# Refining an antibody Fv against a streptococcal YhcH/YjgK/YiaL family protein

The target is a YhcH/YjgK/YiaL family protein from Streptococcus: MEFYPSIDHANKHVLLDLIKPILADLDLLNLETGMHPVNDDLYFNVIQYESTIEDQRVWESHRREYDVHYIISGEERIYHNFLNQMSLGNYDTESDWQEMTGQKASELVLLPGNVLIFDKEDAHKTGLKVTDSVMIKKIVFKIAM

The starting antibody Fv, numbered sequentially along each chain: VH: EVKLLESGPGLVAPSESLSITCTISGFPITIVAVSWIRQPPGKGLEWLGVIRLLEIKYFNSLFKSRLSITRDNSKSQVFLEMDSLQTDDTAMYYCAKINRFRVLDYWGQGTSVTVSS VL: EIVMTQSPKFMSTSIGDRVNITCKATQNIYKELTWYQQKPGQSPQALIFLASKRNTGVPARFTGSGSGTDFTLTINNVKSEDLADYFCLQGSSDVQTFGSGTKLEIK

Here is the predicted structure of the unmutated complex.
Amino acid sequence: MEFYPSIDHANKHVLLDLIKPILADLDLLNLETGMHPVNDDLYFNVIQYESTIEDQRVWESHRREYDVHYIISGEERIYHNFLNQMSLGNYDTESDWQEMTGQKASELVLLPGNVLIFDKEDAHKTGLKVTDSVMIKKIVFKIAM
Amino acid sequence: EVKLLESGPGLVAPSESLSITCTISGFPITIVAVSWIRQPPGKGLEWLGVIRLLEIKYFNSLFKSRLSITRDNSKSQVFLEMDSLQTDDTAMYYCAKINRFRVLDYWGQGTSVTVSS
Amino acid sequence: EIVMTQSPKFMSTSIGDRVNITCKATQNIYKELTWYQQKPGQSPQALIFLASKRNTGVPARFTGSGSGTDFTLTINNVKSEDLADYFCLQGSSDVQTFGSGTKLEIK
Repeated sequence: MEFYPSIDHANKHVLLDLIKPILADLDLLNLETGMHPVNDDLYFNVIQYESTIEDQRVWESHRREYDVHYIISGEERIYHNFLNQMSLGNYDTESDWQEMTGQKASELVLLPGNVLIFDKEDAHKTGLKVTDSVMIKKIVFKIAM
Repeated sequence: EVKLLESGPGLVAPSESLSITCTISGFPITIVAVSWIRQPPGKGLEWLGVIRLLEIKYFNSLFKSRLSITRDNSKSQVFLEMDSLQTDDTAMYYCAKINRFRVLDYWGQGTSVTVSS
Repeated sequence: EIVMTQSPKFMSTSIGDRVNITCKATQNIYKELTWYQQKPGQSPQALIFLASKRNTGVPARFTGSGSGTDFTLTINNVKSEDLADYFCLQGSSDVQTFGSGTKLEIK
């Protein structure tokens, strides 16, 4: 797991170098929700939802893709643990979505412009409120491992 | 269009080393994952190994002690090195691009390697 | 490493027939299986991915099924251009493994 205050913070990071020019070309305020393909190995999802309590969110990880989270607006609390500390549930092969149960080892609060990277060892629970429920708009880049 | 092309020595003496170059075009070398596969004459496909983003590498355990896979982004090239060749290492050698579903979706034409004295 | 047992090794068939080729994995690979076709003198090409999804340009007579450990490639209404070797490849492990292959001949 890697957490950066902005896309410009990490120098010579392979994953950030891939997404930085894409972010620079986007009209973030008017960006439509849904899947946006870039090439065979890179796409991004534009997601908008209200943050909620942890009992209404599911622990997840991905086996084939890196996640790079970029907050456009709102604020989001995210729980993290290492995959080997979790009890694995079902795996949806098509969406590359592994659900699980377990306890957090750490948590982060993401603010607009923050960047959070997950690899296949990073179990995460997203969409959590910080104080009050707010509307979150974010980009999740999916980069083939 | 994505293209891969293997270039190898053709003939190698027993106990010598093999070096094959895979040249990639039509896709950014910095994000491409490349796998190596071989096919002995009249036989099936053998998966040898892969180089992924962040220099992450995996190898078939039968070959791991003899294999090296490296990348030169400035030349858009990936290299396969294999040590201590024997006659049963005679095969067609392929490089292939791996997509996000772990599918080998683009293959080179292959390069034939014969191990003989 | 995951062993893929593919059968039959060899099959002779007639145009218009239905052909089944099977792969069995030594452990659960979910739906992370790809079928490849290799025509004589050519590099392999992906036919079916995620066990059942046809790759771009693949005729509908090719279908894939299965999940977990048991997988089948079905060729309906076999045509002369289907003369090839067929291979499964598991993508569940970071070290991928092929099935041993099936040679399909047309009578």

All structures and outcomes here are computed predictions, and none has been tested experimentally.

## Design 1

Q: What happens to affinity when heavy-chain R52N/F101E is introduced?

A: Predicted affinity holds steady, and the parent sequence stays. Heavy-chain R52 lies against target M145 and hydrogen-bonds to its backbone, while the shorter asparagine bonds to target Y66 instead, perhaps an even trade. Heavy-chain position 101 only grazes the target with either side chain.

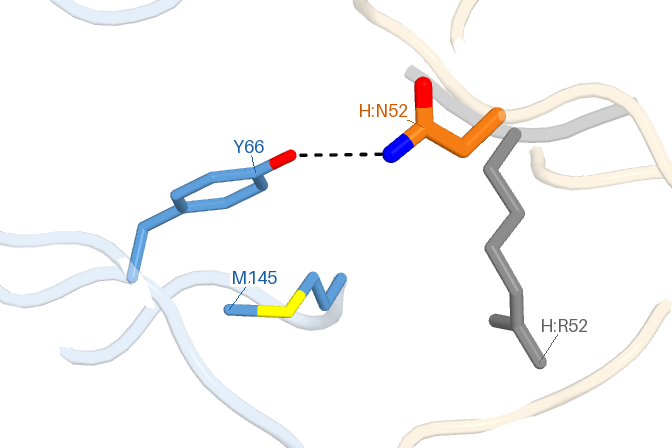
Heavy-chain R52N, with the old side chain in gray, the new one in orange, and target Y66 and M145 in blue. Each close-up shows one of several predicted models, with close polar atoms joined by dashes; the text goes by what most predictions agree on, which may be fewer bonds.

## Design 2

Q: Does the heavy-chain R52K/L53I variant hold on to the target more tightly?

A: The prediction says yes, and this becomes the parent sequence. Heavy-chain L53 only skims a largely hydrophobic patch, whereas isoleucine settles against target Y66 and M145 and makes a backbone-to-backbone hydrogen bond with M145. Heavy-chain K52 still touches M145, without arginine's hydrogen bond, and heavy-chain I29 gains contact with target L18 and L42. Isoleucine's branching may fit the patch better, though the substitutions are not tested separately.

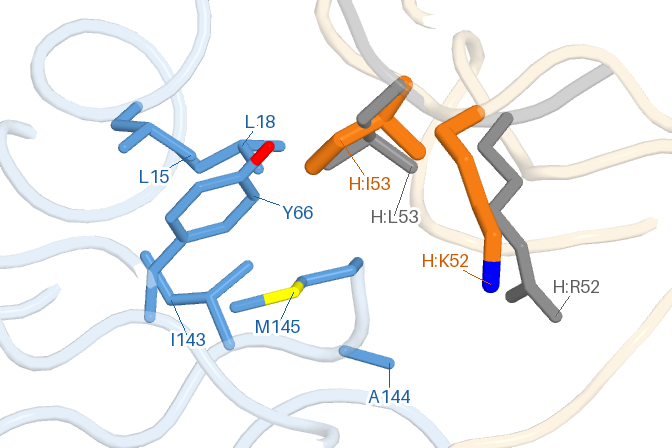
Heavy-chain R52K/L53I beside target L15, L18, Y66 and M145.

## Design 3

Q: Does heavy-chain Y106T with light-chain K53N help or hurt?

A: It hurts predicted binding. The salt bridge from light-chain K53 to target E94 gives way to a hydrogen bond from neutral asparagine, suggesting that the charge matters. Heavy-chain position 106 loses its faint contact with target D40, and heavy-chain I53 loses its backbone bond to target M145.

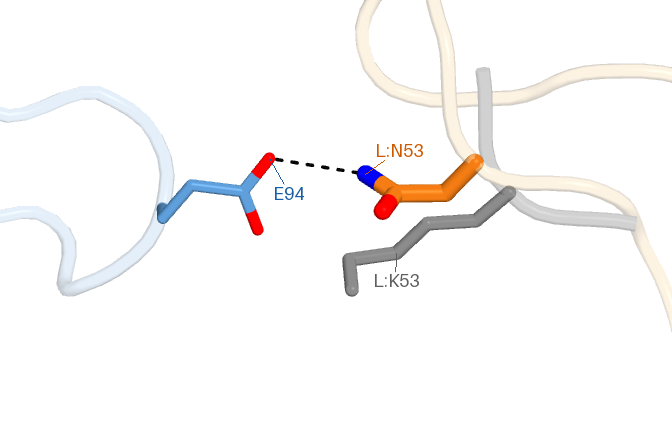
Light-chain K53N beside target E94.

## Design 4

Q: Does light-chain E32K/K53G strengthen binding?

A: No, predicted binding gets far weaker. In the parent sequence, light-chain E32 forms salt bridges with target R63 and R64, and light-chain K53 pairs with target E94. The variant cannot be placed reliably on the target, so its contacts are unknown. Plausibly, the arginines repel the new lysine while glycine leaves E94 without its charged partner.

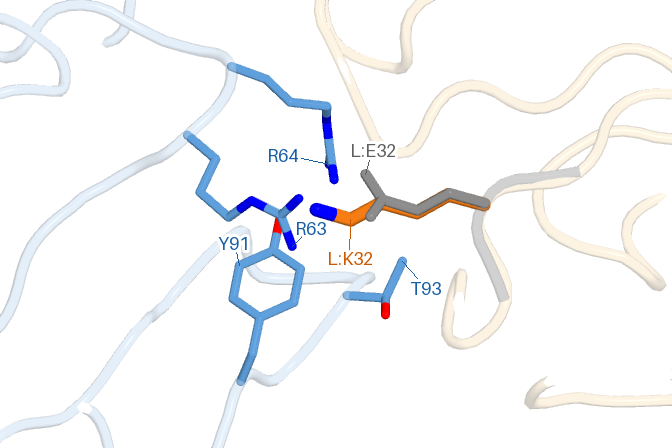
Light-chain E32K laid onto the parent's pose, near target R63, R64, Y91 and T93.

## Design 5

Q: What happens to affinity with heavy-chain V32M/L54I/N99P/F101I?

A: Predicted affinity falls sharply. Heavy-chain L54 nestles against target V14, L15 and Y66, but isoleucine keeps only V14. Heavy-chain M32 and P99 make no lasting contact where their predecessors brushed target D41, although heavy-chain I101 reaches target E65. The antibody also shifts, and heavy-chain I29 and I31 lose hydrophobic contacts. Poorer packing or a loop constrained by proline could be responsible.

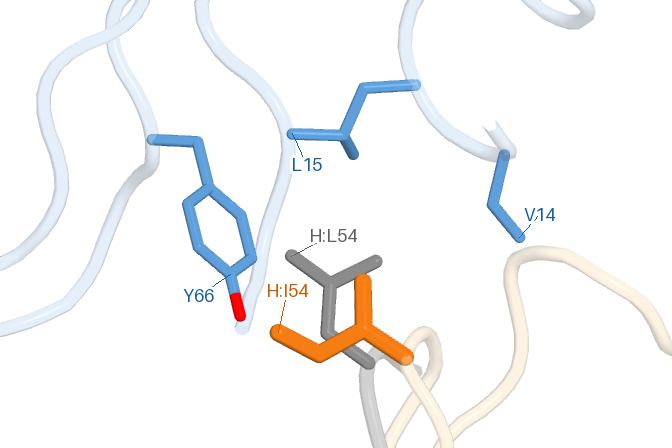
Heavy-chain L54I beside target V14, L15 and Y66.

## Design 6

Q: Does the variant with heavy-chain I31Y/D105N and light-chain E32D/S92F grip more tightly?

A: As modelled, yes, and it becomes the parent sequence. The larger heavy-chain Y31 reaches target L18 as well as V14, and heavy-chain D105N removes a negative charge near target D40. Light-chain F92 keeps serine's backbone bond to target R63 and replaces its side-chain bond with packing against R63 and Y91. The shorter light-chain D32 still touches target T93 but gives up the salt bridges to R63 and R64. Aromatic packing and reduced repulsion may together outweigh that loss.

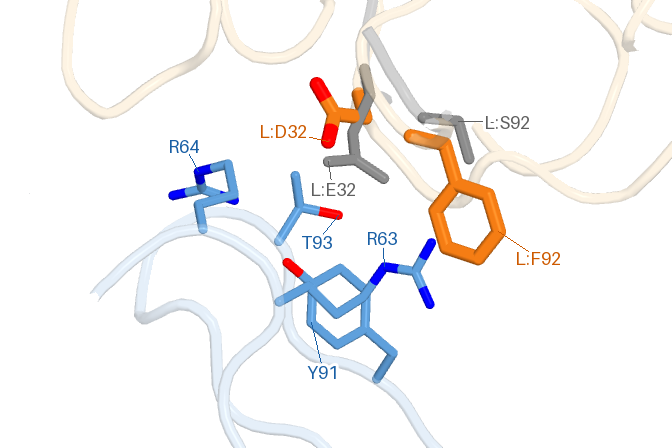
Light-chain E32D/S92F beside target R63, R64, Y91 and T93.

## Design 7

Q: Does heavy-chain R100S with light-chain K53E help or hurt?

A: It is predicted to hurt. Heavy-chain R100 rests on target Y43 and forms a salt bridge with E65. Serine keeps the backbone bond to target R64 and touches E65 and A144, but offers no charge. Light-chain E53 no longer engages target E94, which probably repels it. Both substitutions take a positive partner away from a target glutamate.

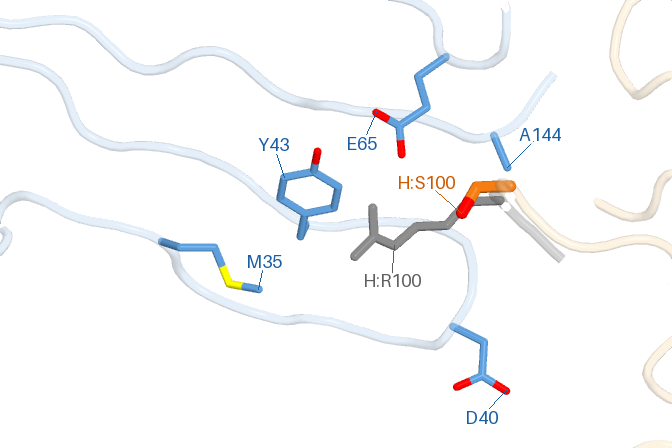
Heavy-chain R100S near target Y43, E65 and A144.

## Design 8

Q: Does heavy-chain N99F/F101I strengthen binding?

A: No, computed binding gets weaker. Both positions go from glancing contact to packing, heavy-chain F99 on target A144 and heavy-chain I101 on target Y43 and E65. However, heavy-chain R100 loses target Y43 and its backbone bond to R64, and heavy-chain R102 loses its bond to target R63. The gains seem to come at the expense of the rest of CDR-H3.

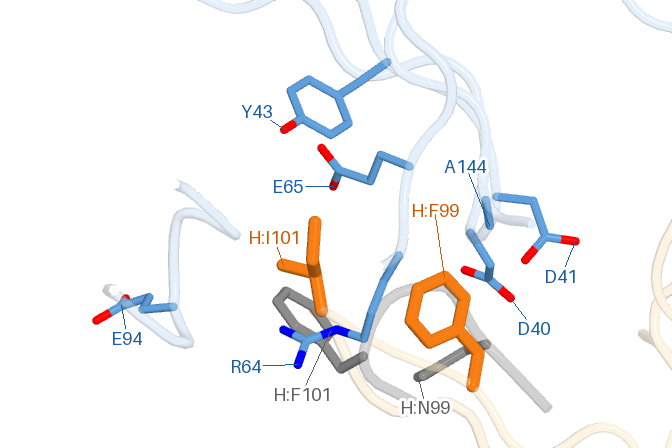
Heavy-chain N99F/F101I near target D41, Y43, R64, E65 and A144.

## Design 9

Q: What happens to affinity when heavy-chain I53L/N99H is introduced?

A: Predicted affinity drops steeply. Heavy-chain L53 still meets target Y66 but loses isoleucine's packing and backbone bond with M145. Heavy-chain H99 leans on target D40, while heavy-chain R100 loses its backbone bond to target R64. This fits a preference for isoleucine at heavy-chain position 53, though the histidine may share the blame.

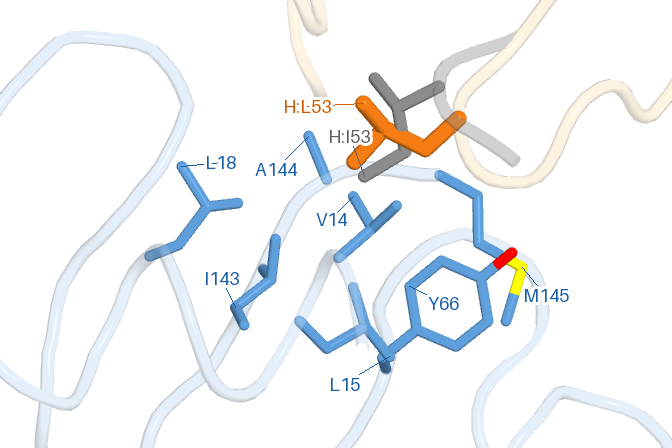
Heavy-chain I53L near target L15, Y66 and M145.

## Design 10

Q: Does the variant with heavy-chain N99K and light-chain L50G hold on more tightly?

A: Seemingly not; its predicted grip loosens. Glycine removes the side chain that light-chain L50 lays against target T93 and E94. Heavy-chain K99 touches target D40 without forming a salt bridge, and heavy-chain R100 loses its links to target R64 and E65. Either loss could explain the decline.

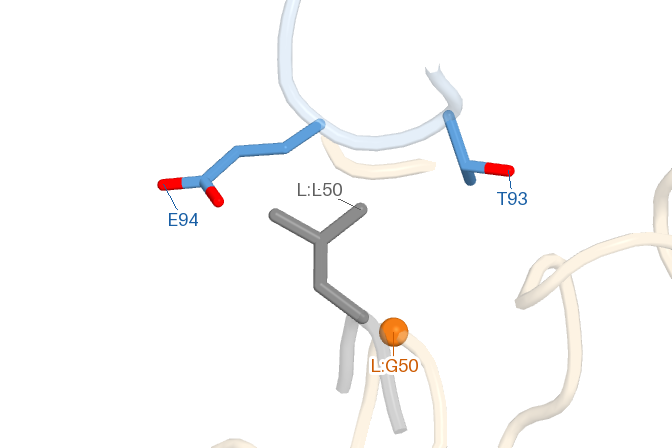
Light-chain L50G beside target T93 and E94.

## Design 11

Q: Does heavy-chain Y31F with light-chain Y30D help or hurt?

A: It hurts predicted binding badly. Without its hydroxyl, the ring at heavy-chain position 31 keeps target L18 but trades V14 for D41 and L42. Light-chain D30 swaps tyrosine's packing on target Y91 for a salt bridge with R63. Meanwhile, light-chain K31 and D32 lose contacts with target T93, and light-chain F92 loses its backbone bond to target R63. The new charge pair apparently cannot make up for these disruptions.

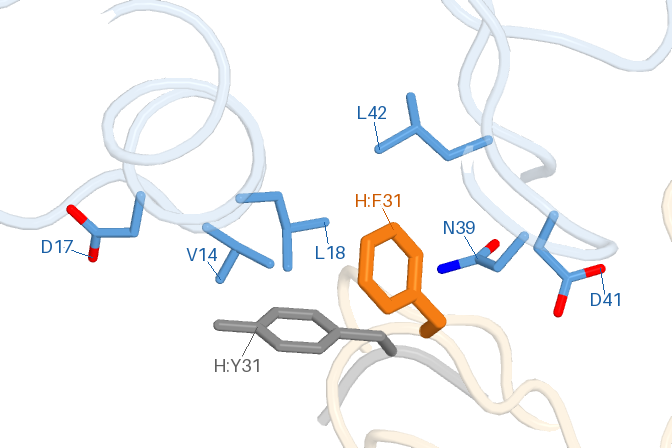
Heavy-chain Y31F near target V14, L18, D41 and L42.

## Design 12

Q: Does heavy-chain E55D/F101Y with light-chain D32E/F92N strengthen binding?

A: No, binding is expected to weaken. Light-chain E32 regains a salt bridge with target R64, but light-chain N92 only brushes target R63, giving up phenylalanine's backbone bond and its packing on R63 and Y91. Heavy-chain position 55 stays off the target and position 101 stays marginal, so the missing light-chain ring is the likeliest cause.

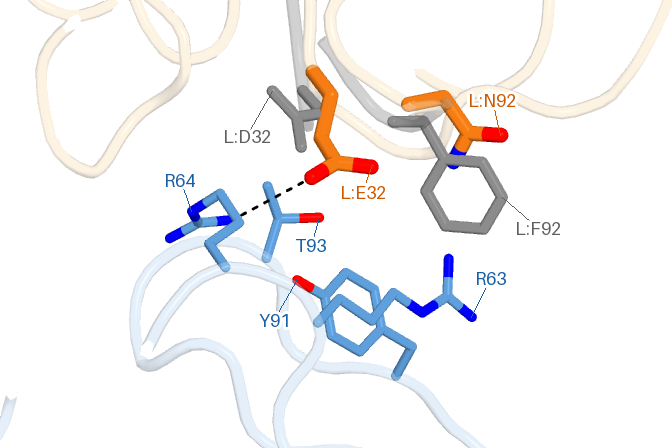
Light-chain D32E/F92N beside target R63, R64, Y91 and T93.

## Design 13

Q: What happens to affinity with heavy-chain F101Y and light-chain Y30R?

A: Computed affinity falls. Heavy-chain Y101 skims target R64 and E94 as phenylalanine does, and light-chain R30 takes over tyrosine's contact with target Y91. Light-chain F92 loses its own hold on Y91, but otherwise the contacts explain little.

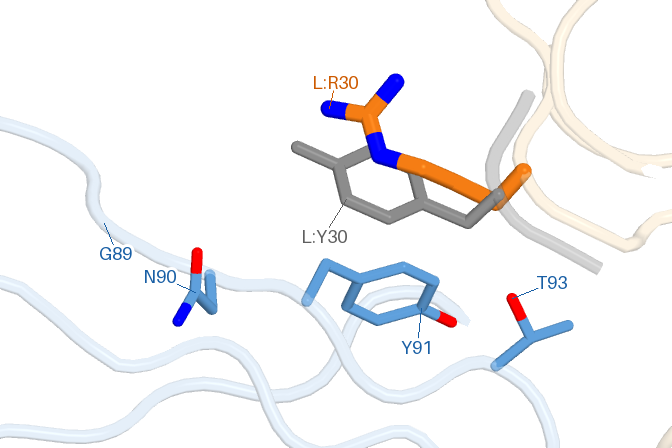
Light-chain Y30R beside target G89, N90, Y91 and T93.

## Design 14

Q: Does the variant with heavy-chain T30S/I53G/N99M and light-chain Y30W hold on more tightly?

A: Seemingly not; its modelled grip loosens greatly. No dependable bound arrangement emerges, leaving only the parent's contacts as clues. Glycine deletes the heavy-chain I53 side chain that sits on target Y66 and M145, and tryptophan enlarges the light-chain ring beside target Y91. Heavy-chain T30 and N99 hardly meet the target, but replacing them could still affect loop shape.

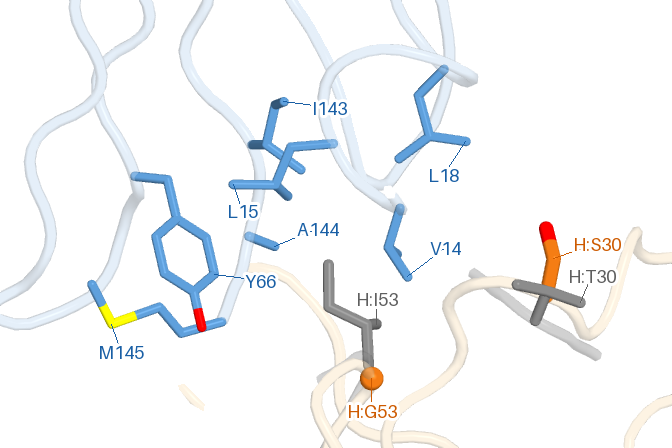
Heavy-chain T30S/I53G with target V14, L18, Y66 and M145.

## Design 15

Q: Does heavy-chain R102S/Y106F help or hurt?

A: Neither, by prediction, so the parent sequence stays. Heavy-chain R102 bonds to the backbone of target R63 and lies against R64, but also brings a positive charge close to R63. Serine sheds most of this contact along with the repulsion, and the effects may cancel. Either ring at heavy-chain position 106 only grazes target D40.

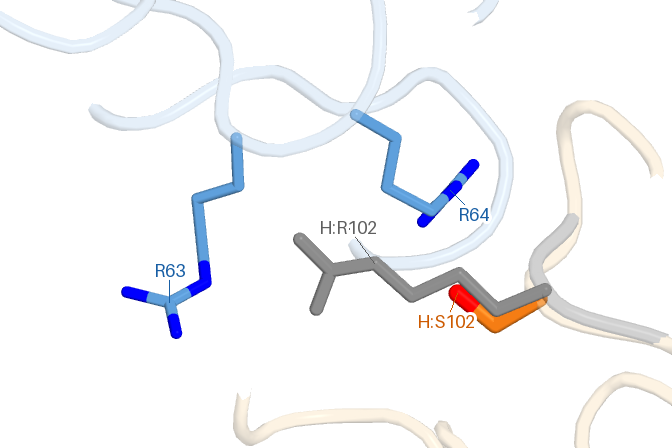
Heavy-chain R102S beside target R63 and R64.

## Design 16

Q: Does heavy-chain F27Y/K52R strengthen binding?

A: Yes, it strengthens predicted binding, and both substitutions are kept. Heavy-chain F27 simply rests against target N39 and D41, whereas tyrosine, with its added hydroxyl, hydrogen-bonds to them. Heavy-chain Y31 leaves target V14 and gains N39, D41 and L42, while heavy-chain Y58 loses its bond to target K120. Heavy-chain R52 touches target M145 as lysine does, so the tyrosine is the likelier contributor, though it is not tested alone.

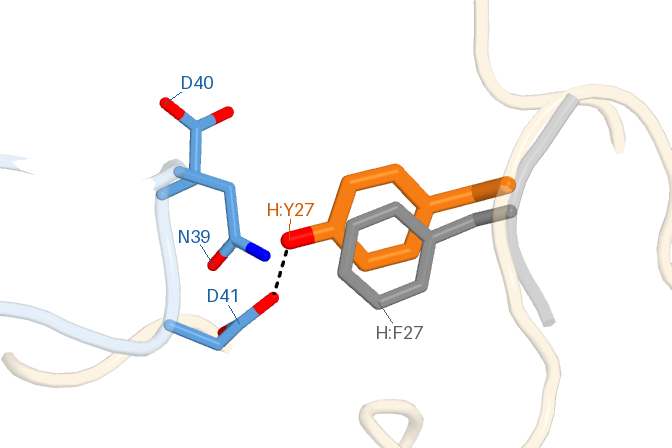
Heavy-chain F27Y beside target N39, D40 and D41.

## What this target wants from a binder

Design 16 is the best overall and is predicted to bind far better than the start, with a confidently modelled interface. It carries heavy-chain F27Y/I31Y/L53I/D105N and light-chain E32D/S92F, with heavy-chain position 52 back at its original arginine.

Its sequence: VH: EVKLLESGPGLVAPSESLSITCTISGYPITYVAVSWIRQPPGKGLEWLGVIRILEIKYFNSLFKSRLSITRDNSKSQVFLEMDSLQTDDTAMYYCAKINRFRVLNYWGQGTSVTVSS VL: EIVMTQSPKFMSTSIGDRVNITCKATQNIYKDLTWYQQKPGQSPQALIFLASKRNTGVPARFTGSGSGTDFTLTINNVKSEDLADYFCLQGFSDVQTFGSGTKLEIK

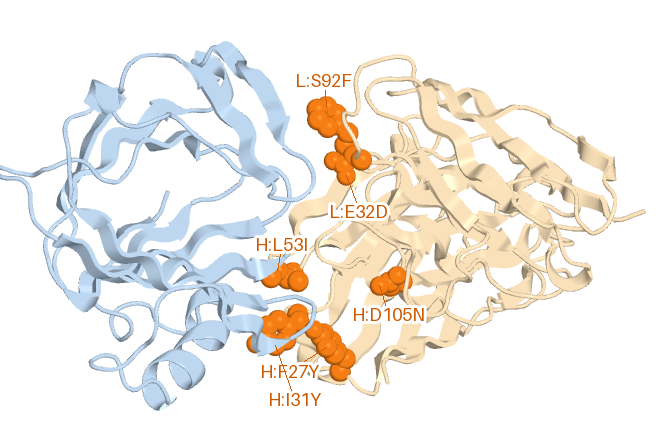
The final complex, with the target in pale blue, the antibody in pale orange, and side chains that differ from the start as orange spheres.

Because every design changes several residues, preferences at single positions are inferences. On the target's hydrophobic patch around V14, L15, Y66 and M145, the predictions favor heavy-chain I53 and L54. Shape appears to matter, since designs that exchange leucine and isoleucine at either site fare worse. Where this surface meets polar target N39 and D41, they favor tyrosines at heavy-chain positions 27 and 31.

The target's acidic residues appear to want positive partners: heavy-chain R100 for E65 and light-chain K53 for E94. The salt bridges from heavy-chain K97 to target D41 and light-chain D94 to target K120 appear in both the starting and final designs, though neither antibody residue is varied. Near target D40, the best design has neutral heavy-chain N105 in place of an acid.

Around target R63, Y91 and T93, the predictions favor packing from aromatic light-chain Y30 and F92 and aliphatic light-chain L50, alongside an acidic residue at light-chain position 32.

They disfavor designs that trade those rings for polar side chains, even when a salt bridge is gained, and designs that reverse interface charges or cut packing residues down to glycine. Heavy-chain N99 also looks best left alone: it scarcely meets the target, yet every design that replaces it is predicted to bind more weakly, often with lost contacts at neighboring R100.